Mutational analysis of a minibinder against an ArsR family regulator

The site on this ArsR family transcriptional regulator from Micromonosporaceae mixes many arginines with aliphatic and aromatic side chains, spread over helices, strands and loops. A binder must accommodate the positive charge and cover the nonpolar surface without stranding polar groups away from water. All structures and binding outcomes described here were computed, and none was measured.

Target sequence: MGPRHWAVLSVLAEHGVLHTGQVTTLLFGSRPAAARHLGALARAGLVWRFVHDDDPRHVAYYELSAAGAQALTARLREAGRAVPVALGRPGRGEFVVNEFFVGLAAHAGKDPRCQLFRWRRALEAAALLREHGVAEVRPSAYGVWIEGGRAVRFVLHVEHTAGAGALSGLAAPPQADVLLGGYRRAPRGVPVAAVLVLCPSVEREIEVRRGVAAAPLPVTVGTATLDRLFDASSAAEAIWAVTGAEGLRRLAEVGR

Starting sequence of the 64-residue binder: MKFSAEEAIEFAKNADALYQVLKPEEAKELFEEVLKILKENGLEDMYNNLVSFLKENGIEVKID

Predicted structure:
Amino acid sequence: MGPRHWAVLSVLAEHGVLHTGQVTTLLFGSRPAAARHLGALARAGLVWRFVHDDDPRHVAYYELSAAGAQALTARLREAGRAVPVALGRPGRGEFVVNEFFVGLAAHAGKDPRCQLFRWRRALEAAALLREHGVAEVRPSAYGVWIEGGRAVRFVLHVEHTAGAGALSGLAAPPQADVLLGGYRRAPRGVPVAAVLVLCPSVEREIEVRRGVAAAPLPVTVGTATLDRLFDASSAAEAIWAVTGAEGLRRLAEVGR
Amino acid sequence: MKFSAEEAIEFAKNADALYQVLKPEEAKELFEEVLKILKENGLEDMYNNLVSFLKENGIEVKID
């Protein structure tokens, strides 16, 4: 087991189910190298490989096995690390969150000034915030993005499309105060420069922006729509609306 | 240990994931070699980012 085999187990423990392309983008320079590492882990019983029955492309997905979680736990203890909350609670991952961060990693693969420095899923993000006195928020993830020597520490909130079909307005999303109110009393030293909200629609983004303007928070709030994110090459591009800004900002520009 | 320039780039970009699974002495040895290779190849931005990462995590490395 080399360092990259352990890193694969760590990313799967943190982010749940990932396919070969996502693992390649996150941890490897080539797909064959990723496939060899994933194959070795699968043969050792440390990860499960599966294909969705209805996927015409037969994309291979991987998740941490119970044996893989036990091996990783032992390794983290040998390294003197705290065992993350997420390790004992393997998740399926959230599609939008995974695409957000894998997109940043891909951007960094093409631009040496850029790096996805850190990515933590919802459980770890919430734990980090609680350790720093920020409670009563439901983050989707925590991240650190580096561009041109600037580090942006951010919390991501992904809002889901309402399940009520095409009807709008009747299932109005919560006010910004309910969504983000826990940040109102963020103490000094909390490692968050920006709170990012991915909105399912332009109408919802307008509602969030109005709420932030009416009741400003001690952190910078950047918003984007899911469409704007997926139309861009990555979340690093200028897709973020910020109060007082005349145009959309790059991720690196959101938190000061 | 010895790495190609391509491997050093990959390790630098994945420093957070590697750090979590490496013992402190393993991390120091790995990242000192990575920093050396990045400097030899003129990869200044990646070098500086890795130095900042190591300082944040309290990993003392020899910087030439």
């Amino acid at each position: 087991m080399g360092p990259r085999h352990w890193a694969v187990l760590s990313v799967l423990a943190e982010h749940g189910v990932l396919h070969t392309g996502q693992v390649t983008t996150l941890l490897f320079g080539s797909r064959p190298a990723a496939a060899r590492h994933l194959g070795a882990l699968a043969r050792a019983g440390l990860v499960w490989r599966f294909v969705h029955d209805d996927d015409p492309r037969h994309v291979a997905y991987y998740e941490l096995s119970a044996a893989g979680a036990q091996a990783l736990t032992a390794r983290l203890r040998e390294a003197g690390r705290a065992v993350p909350v997420a390790l004992g609670r393997p998740g399926r991952g959230e599609f939008v969150v995974n695409e957000f961060f894998v997109g940043l990693a891909a951007h960094a693969g093409k631009d040496p000034r850029c790096q996805l420095f850190r990515w933590r899923r919802a459980l770890e993000a919430a734990a980090l915030l609680r350790e720093h006195g920020v409670a009563e928020v439901r983050p989707s993830a925590y991240g650190v993005w580096i561009e041109g020597g600037r580090a942006v520490r951010f919390v991501l909130h992904v809002e889901h499309t309402a399940g009520a079909g095409a009807l709008s307005g009747l299932a109005a999303p919560p006010q910004a105060d309910v969504l983000l109110g826990g940040y109102r009393r963020a103490p000094r030293g909390v490692p968050v420069a920006a709170v990012l909200v991915l909105c399912p629609s332009v109408e919802r983004e307008i509602e969030v922006r109005r709420g932030v303007a009416a009741a400003p928070l001690p952190v910078t709030v950047g918003t984007a729509t899911l469409d704007r994110l997926f139309d861009a090459s990555s979340a690093a591009e200028a897709i973020w609306a910020v109060t007082g800004a005349e145009g959309l900002r790059r991720l690196a520009e959101v938190g000061r | 240990m010895k790495f190609s320039a391509e491997e050093a780039i990959e390790f630098a970009k994945n420093a957070d994931a590697l750090y979590q699974v490496l013992k402190p002495e393993e991390a120091k040895e790995l990242f000192e070699e990575v920093l050396k290779i990045l400097k030899e190849n003129g990869l200044e931005d990646m070098y500086n980012n890795l130095v900042s990462f190591l300082k944040e995590n309290g990993i003392e490395v020899k910087i030439d």

Each mutant was compared with the template, meaning the best design up to that point. The starting design was the first template.

Asn49Asp, in binder helix 3, gave much lower predicted affinity. Asn49 had rested against target Ile146, and the mutant could not be placed reliably on the target. The two side chains are similar in shape, so the likely cost was a charge beside a hydrocarbon surface.

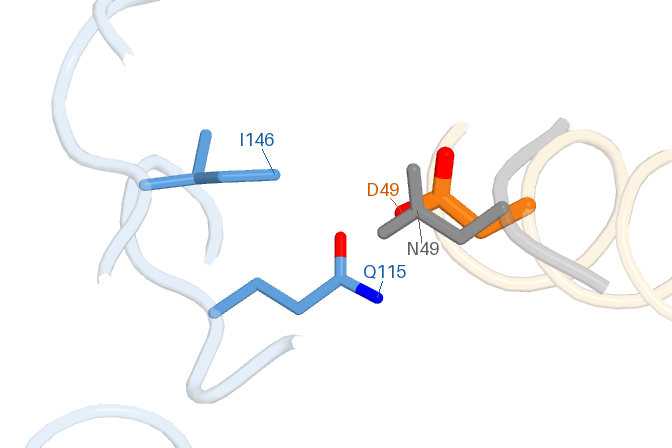
Asn49Asp near target Gln115 and Ile146, with the old side chain gray, the new one orange and target residues blue. Only one of the repeated predictions is pictured each time, with dashes for its possible hydrogen bonds; the text counts only contacts that most of the models share.

Glu26Val, in helix 2, left predicted affinity about the same, and the template was retained. Glu26 had formed a salt bridge with target Arg75. The mutant bound in a different pose, with Val26 against target Arg113, Cys114, Gln115 and Ile146, so the tie did not show that the salt bridge was dispensable in the original arrangement.

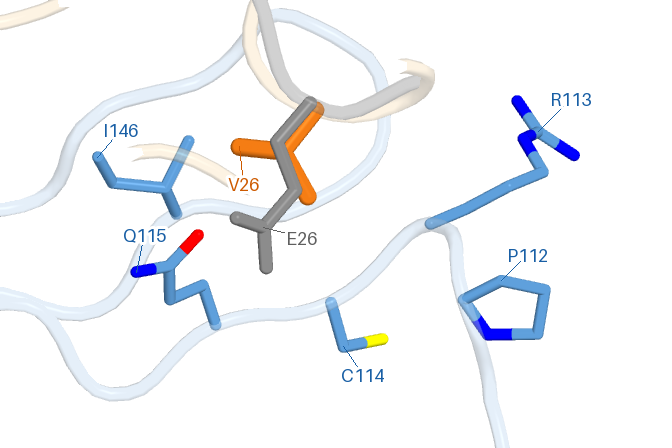
Glu26Val with target Arg113, Cys114, Gln115 and Ile146, the old binder laid onto the new pose.

Predicted affinity was lower for Phe53Glu, in helix 3. Phe53 had packed against target Phe117, and no dependable pose emerged for the mutant. Despite the arginines nearby, a carboxylate was apparently a poor substitute for contact between aromatic rings.

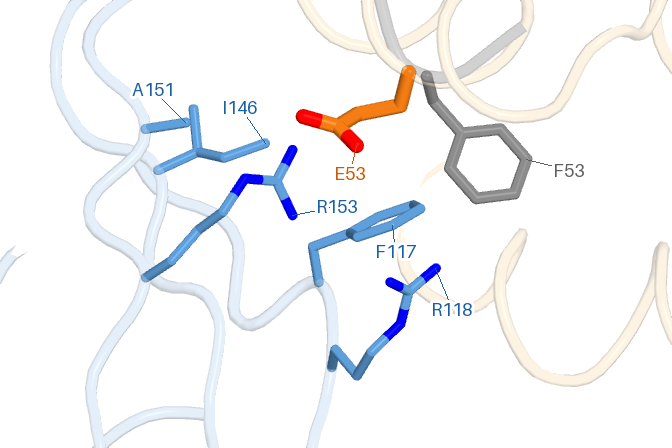
Phe53Glu near target Phe117, Arg118 and Arg153.

Leu22Glu, in the loop after helix 1, lowered predicted affinity sharply and left the pose uncertain. Leu22 had hydrogen-bonded to target Arg81 through its backbone, which glutamate could also do. The penalty may instead have come from bringing a charge near target Pro3 and Trp6.

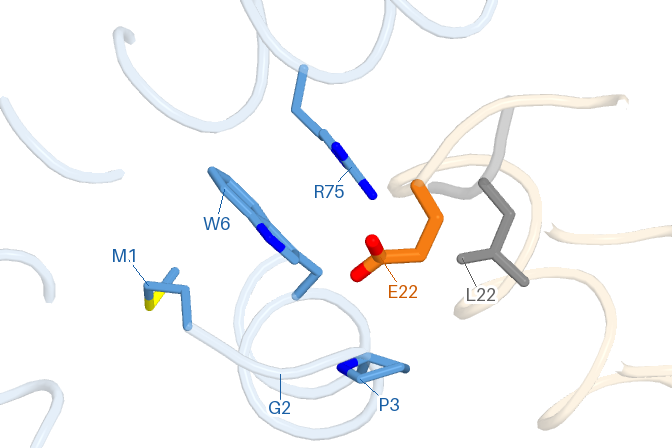
Leu22Glu near target Pro3, Trp6 and Arg75, the mutant laid onto the earlier pose.

With Val21Leu, in helix 1, predicted affinity was lower. Val21 had packed against target Trp6 while its backbone hydrogen-bonded to Arg75, and the mutant had no well-defined binding mode. Leucine is also nonpolar, which suggested that its extra length or different branching did not fit.

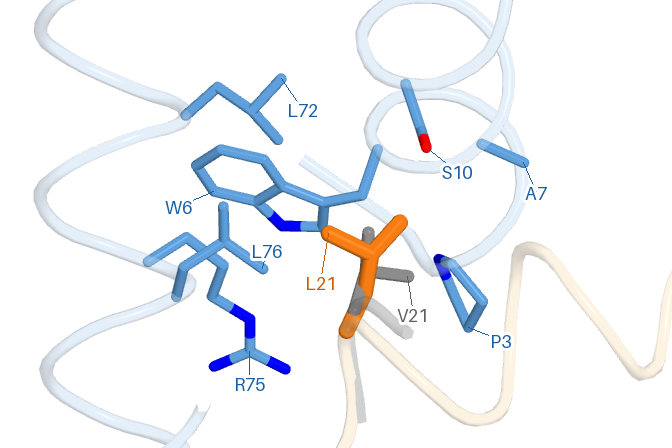
Val21Leu among target Trp6, Ala7, Leu72 and Arg75.

Leu18Ala, also in helix 1, had lower predicted affinity and no reliable pose. Leu18 had covered target Pro3, and a methyl group was probably too short to reach that ring.

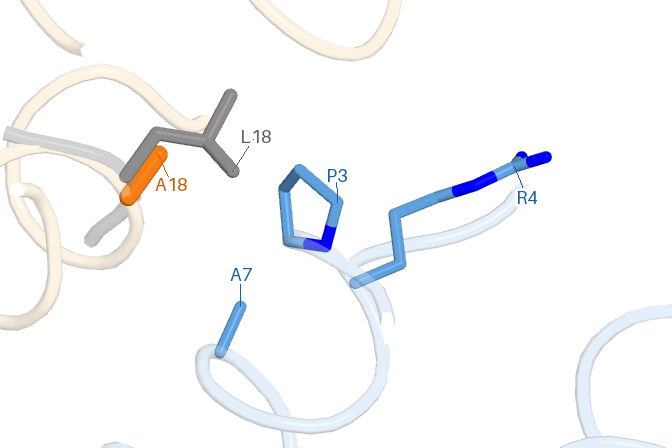
Leu18Ala near target Pro3, Arg4 and Ala7.

Predicted affinity was lower for Leu18Lys, again without a trustworthy pose. Lysine offered length but brought a positive charge near target Arg4. Together, the mutants at this position suggested a need for both bulk and nonpolar character.

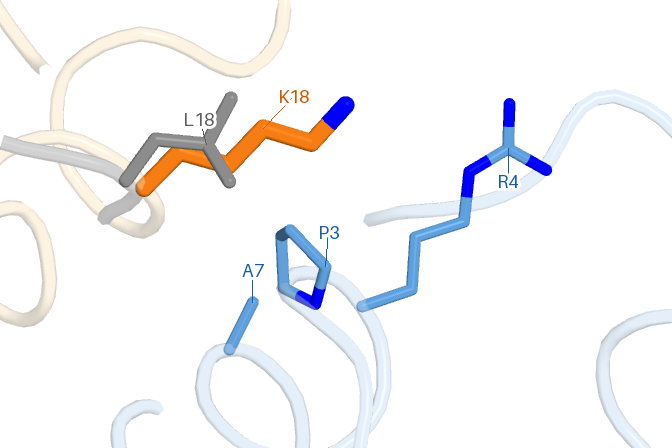
Leu18Lys near target Pro3, Arg4 and Ala7.

Asp16Glu, in helix 1, resulted in lower predicted affinity. Glutamate kept the salt bridges that Asp16 had made with target Arg118 and Arg120, and added packing against Arg118. Binder Leu22 gained contact with target Pro3, while binder Asn49 lost contact with Ile146. The longer acid may have shifted the binder, although the contacts gave no clear explanation.

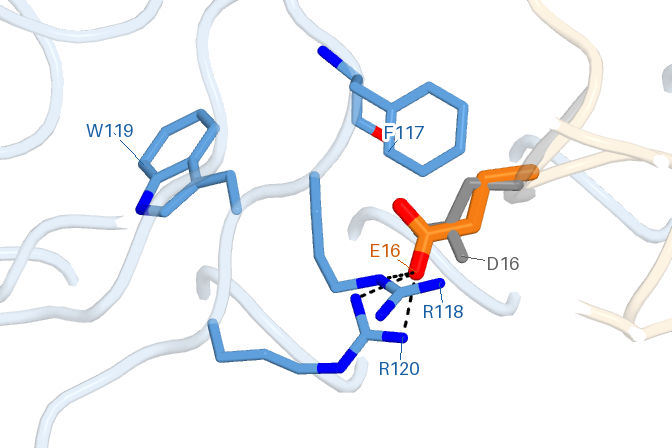
Asp16Glu with target Arg118 and Arg120.

Ala17Ile, in helix 1, gave much higher predicted affinity and became the template. Ala17 had only grazed target Ala7 and Leu27, whereas isoleucine packed against Ala7, probably filling vacant nonpolar space. The gain came despite losing the hydrogen bonds from binder Asn14 to the target Leu27 backbone and from the binder Leu22 backbone to Arg81. Binder Lys23 also came close to the like charge of target Arg75.

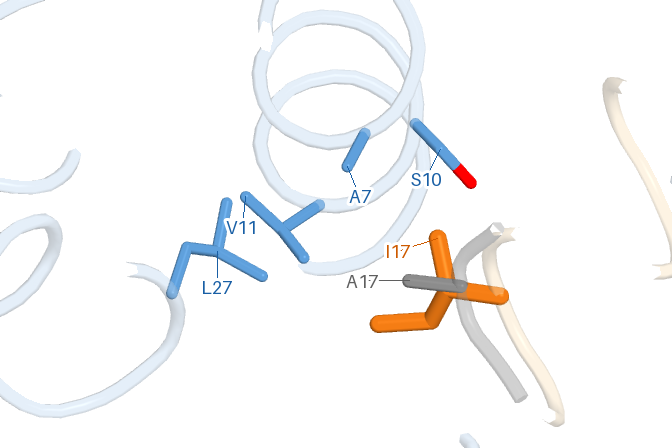
Ala17Ile among target Ala7, Ser10, Val11 and Leu27.

Predicted affinity was lower with Pro24Met, at the start of helix 2. Pro24 had brushed target Ala79, and methionine made no persistent target contact, although binder Asn14 gained a hydrogen bond to the target Leu26 backbone. Proline often suits the first turn of a helix, so its rigidity may have mattered more than its contact.

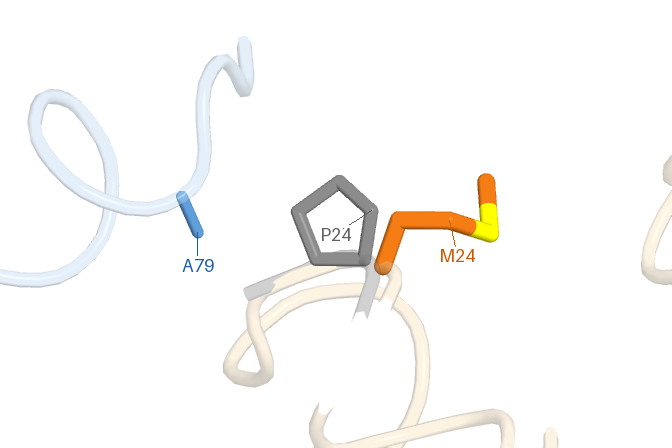
Pro24Met near target Ala79.

Glu56Tyr, in helix 3, led to lower predicted affinity. A salt bridge with target Arg153 gave way to packing against that residue. The hydrogen bonds of binder Asn14 and Leu22 returned and Ile17 reached target Val11, but binder Lys13 lost its bond to the Ala108 backbone. Charge pairing seemed to serve this position better than an aromatic ring.

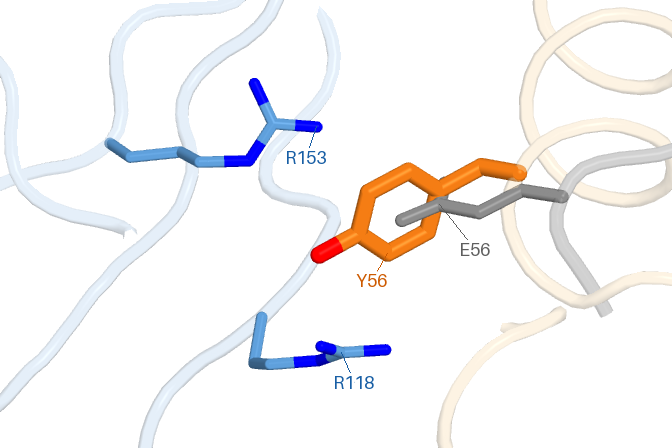
Glu56Tyr near target Arg118 and Arg153.

Asn14Ser, in helix 1, had higher predicted affinity and was carried forward with Ala17Ile as the new template. Both asparagine and serine packed against target Leu27. Binder Ile17 now also contacted target Val11 and Leu27, and binder Asp16 hydrogen-bonded to the Trp119 backbone, while binder Glu7 lost a salt bridge with Arg4. The smaller side chain may have let the helix settle closer.

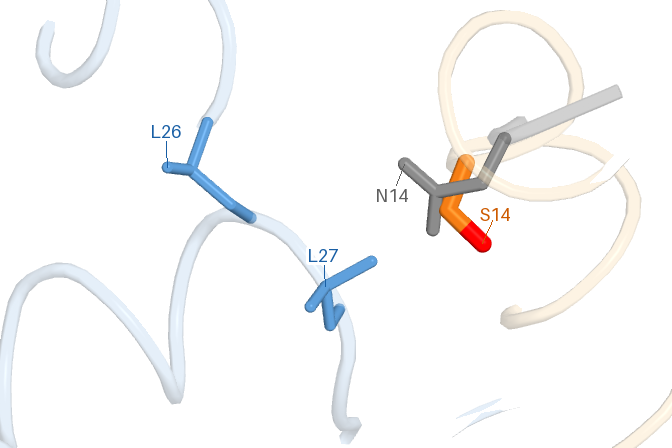
Asn14Ser beside target Leu26 and Leu27.

Met1Gly, at the binder's N terminus, gave lower predicted affinity. Neither residue made lasting contact with the target, though binder Asp16 lost its hydrogen bond to target Trp119. Local contacts did not explain the result.

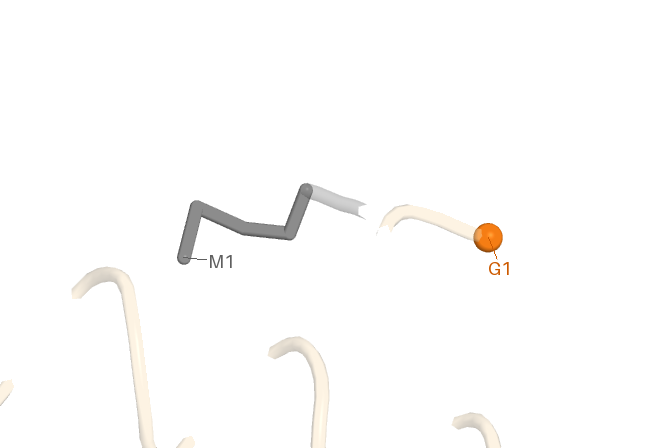
Met1Gly, the old binder laid onto the new pose, with no target residue close enough to draw.

Predicted affinity was essentially unchanged by Lys23Thr, in the loop after helix 1, and the mutation was not kept. Lys23 had packed against target Glu78 but lay near Arg75, whereas threonine only skimmed Glu78 and Ala79. Relief of repulsion may have offset the lost packing.

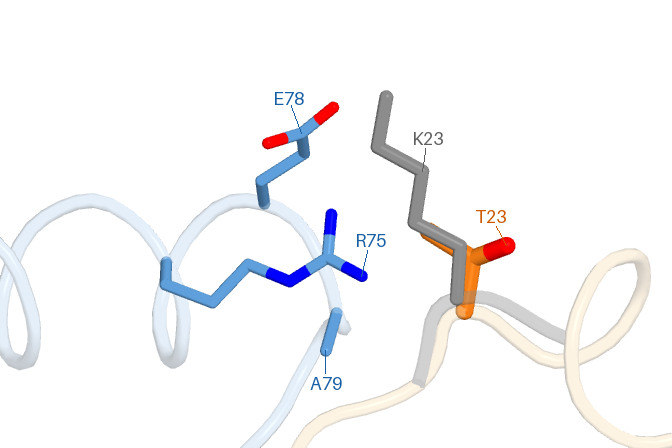
Lys23Thr near target Arg75, Glu78 and Ala79.

Lys13Pro, in helix 1, produced far lower predicted affinity. Lys13 had packed against target Ala108 and hydrogen-bonded to the backbones of Ala108, Asp111 and Cys114, while proline made only glancing contact with Gln115 and Leu116. Binder Ala12, Ser14 and Asp16 also lost contacts with target Gln115, Leu27 and Phe117, respectively, although Ser14 gained a bond to the Leu26 backbone. Proline removed the amine and probably distorted the helix as well, and these effects could not be separated.

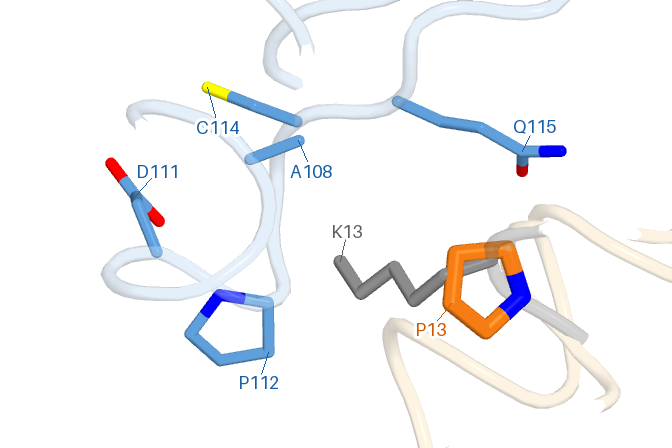
Lys13Pro with target Ala108, Asp111, Cys114 and Gln115.

For Glu26Arg, predicted affinity was much lower and the pose was unresolved. The mutation replaced the salt-bridge partner of target Arg75 with a like charge. Because neutral valine had been tolerated on an earlier template, albeit in another pose, repulsion was a likelier cause than loss of the acid alone.

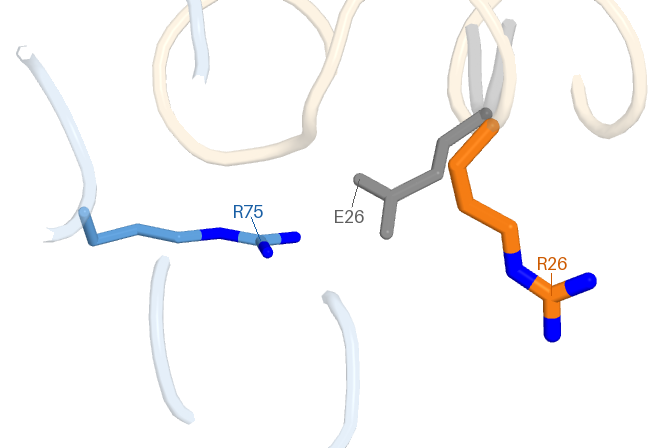
Glu26Arg near target Arg75, the mutant laid onto the earlier pose.

Phe11Ile, in helix 1, yielded lower predicted affinity. Phe11 had lain against target Arg4, which isoleucine scarcely reached, and a new hydrogen bond from binder Ser14 to the target Leu26 backbone did not compensate. A flat aromatic face probably suited the arginine better than a branched aliphatic group.

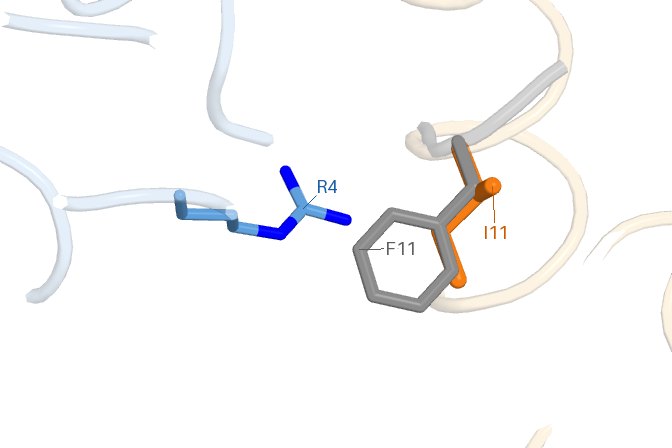
Phe11Ile beside target Arg4.

Predicted affinity was lower for Tyr19Met, in helix 1. The backbone hydrogen bond to target Arg81 survived, but binder Met46 lost its packing against target Pro112 and binder Asn57 its hydrogen bond to Arg118. The ring may have helped position helix 3 indirectly, though the local contacts left this unexplained.

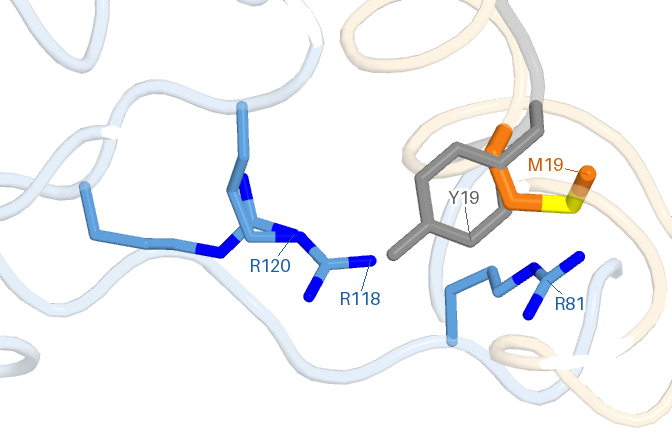
Tyr19Met near target Arg81, Arg118 and Arg120.

The best design overall was Asn14Ser + Ala17Ile, which had a confidently modelled interface and much higher predicted affinity than the starting design.

Final sequence: MKFSAEEAIEFAKSADILYQVLKPEEAKELFEEVLKILKENGLEDMYNNLVSFLKENGIEVKID

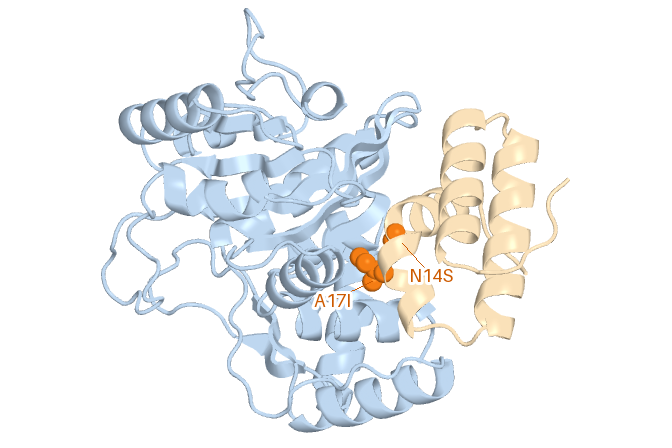
The final complex, with the target pale blue, the binder pale orange and the side chains of Asn14Ser + Ala17Ile as orange spheres.

The predictions favored a binder whose first helix carried most of the interface with closely fitted side chains. The preferred nonpolar residues were isoleucine at binder position 17 against target Ala7, Val11 and Leu27, leucines at 18 and 22 against Pro3, and a compact valine at 21 against Trp6. Beside these, a small serine was favored at 14. Aromatic rings were preferred at binder positions 11 and 53, facing target Arg4 and Phe117, and at 19 for less certain reasons.

Charged residues were favored where they had specific partners: binder Asp16 with target Arg118 and Arg120, Glu56 with Arg118 and Arg153, and Lys13 with the backbone around Ala108, Asp111 and Cys114. Binder Glu26 paired with target Arg75, although valine tied in another pose, and position 23 tolerated threonine. The predictions argued against acids at binder positions 22, 49 and 53 despite the target's many arginines, positive charge at 18 or 26, longer side chains at 16 or 21, proline at 13, and the replacements tried for binder Met1 and Pro24.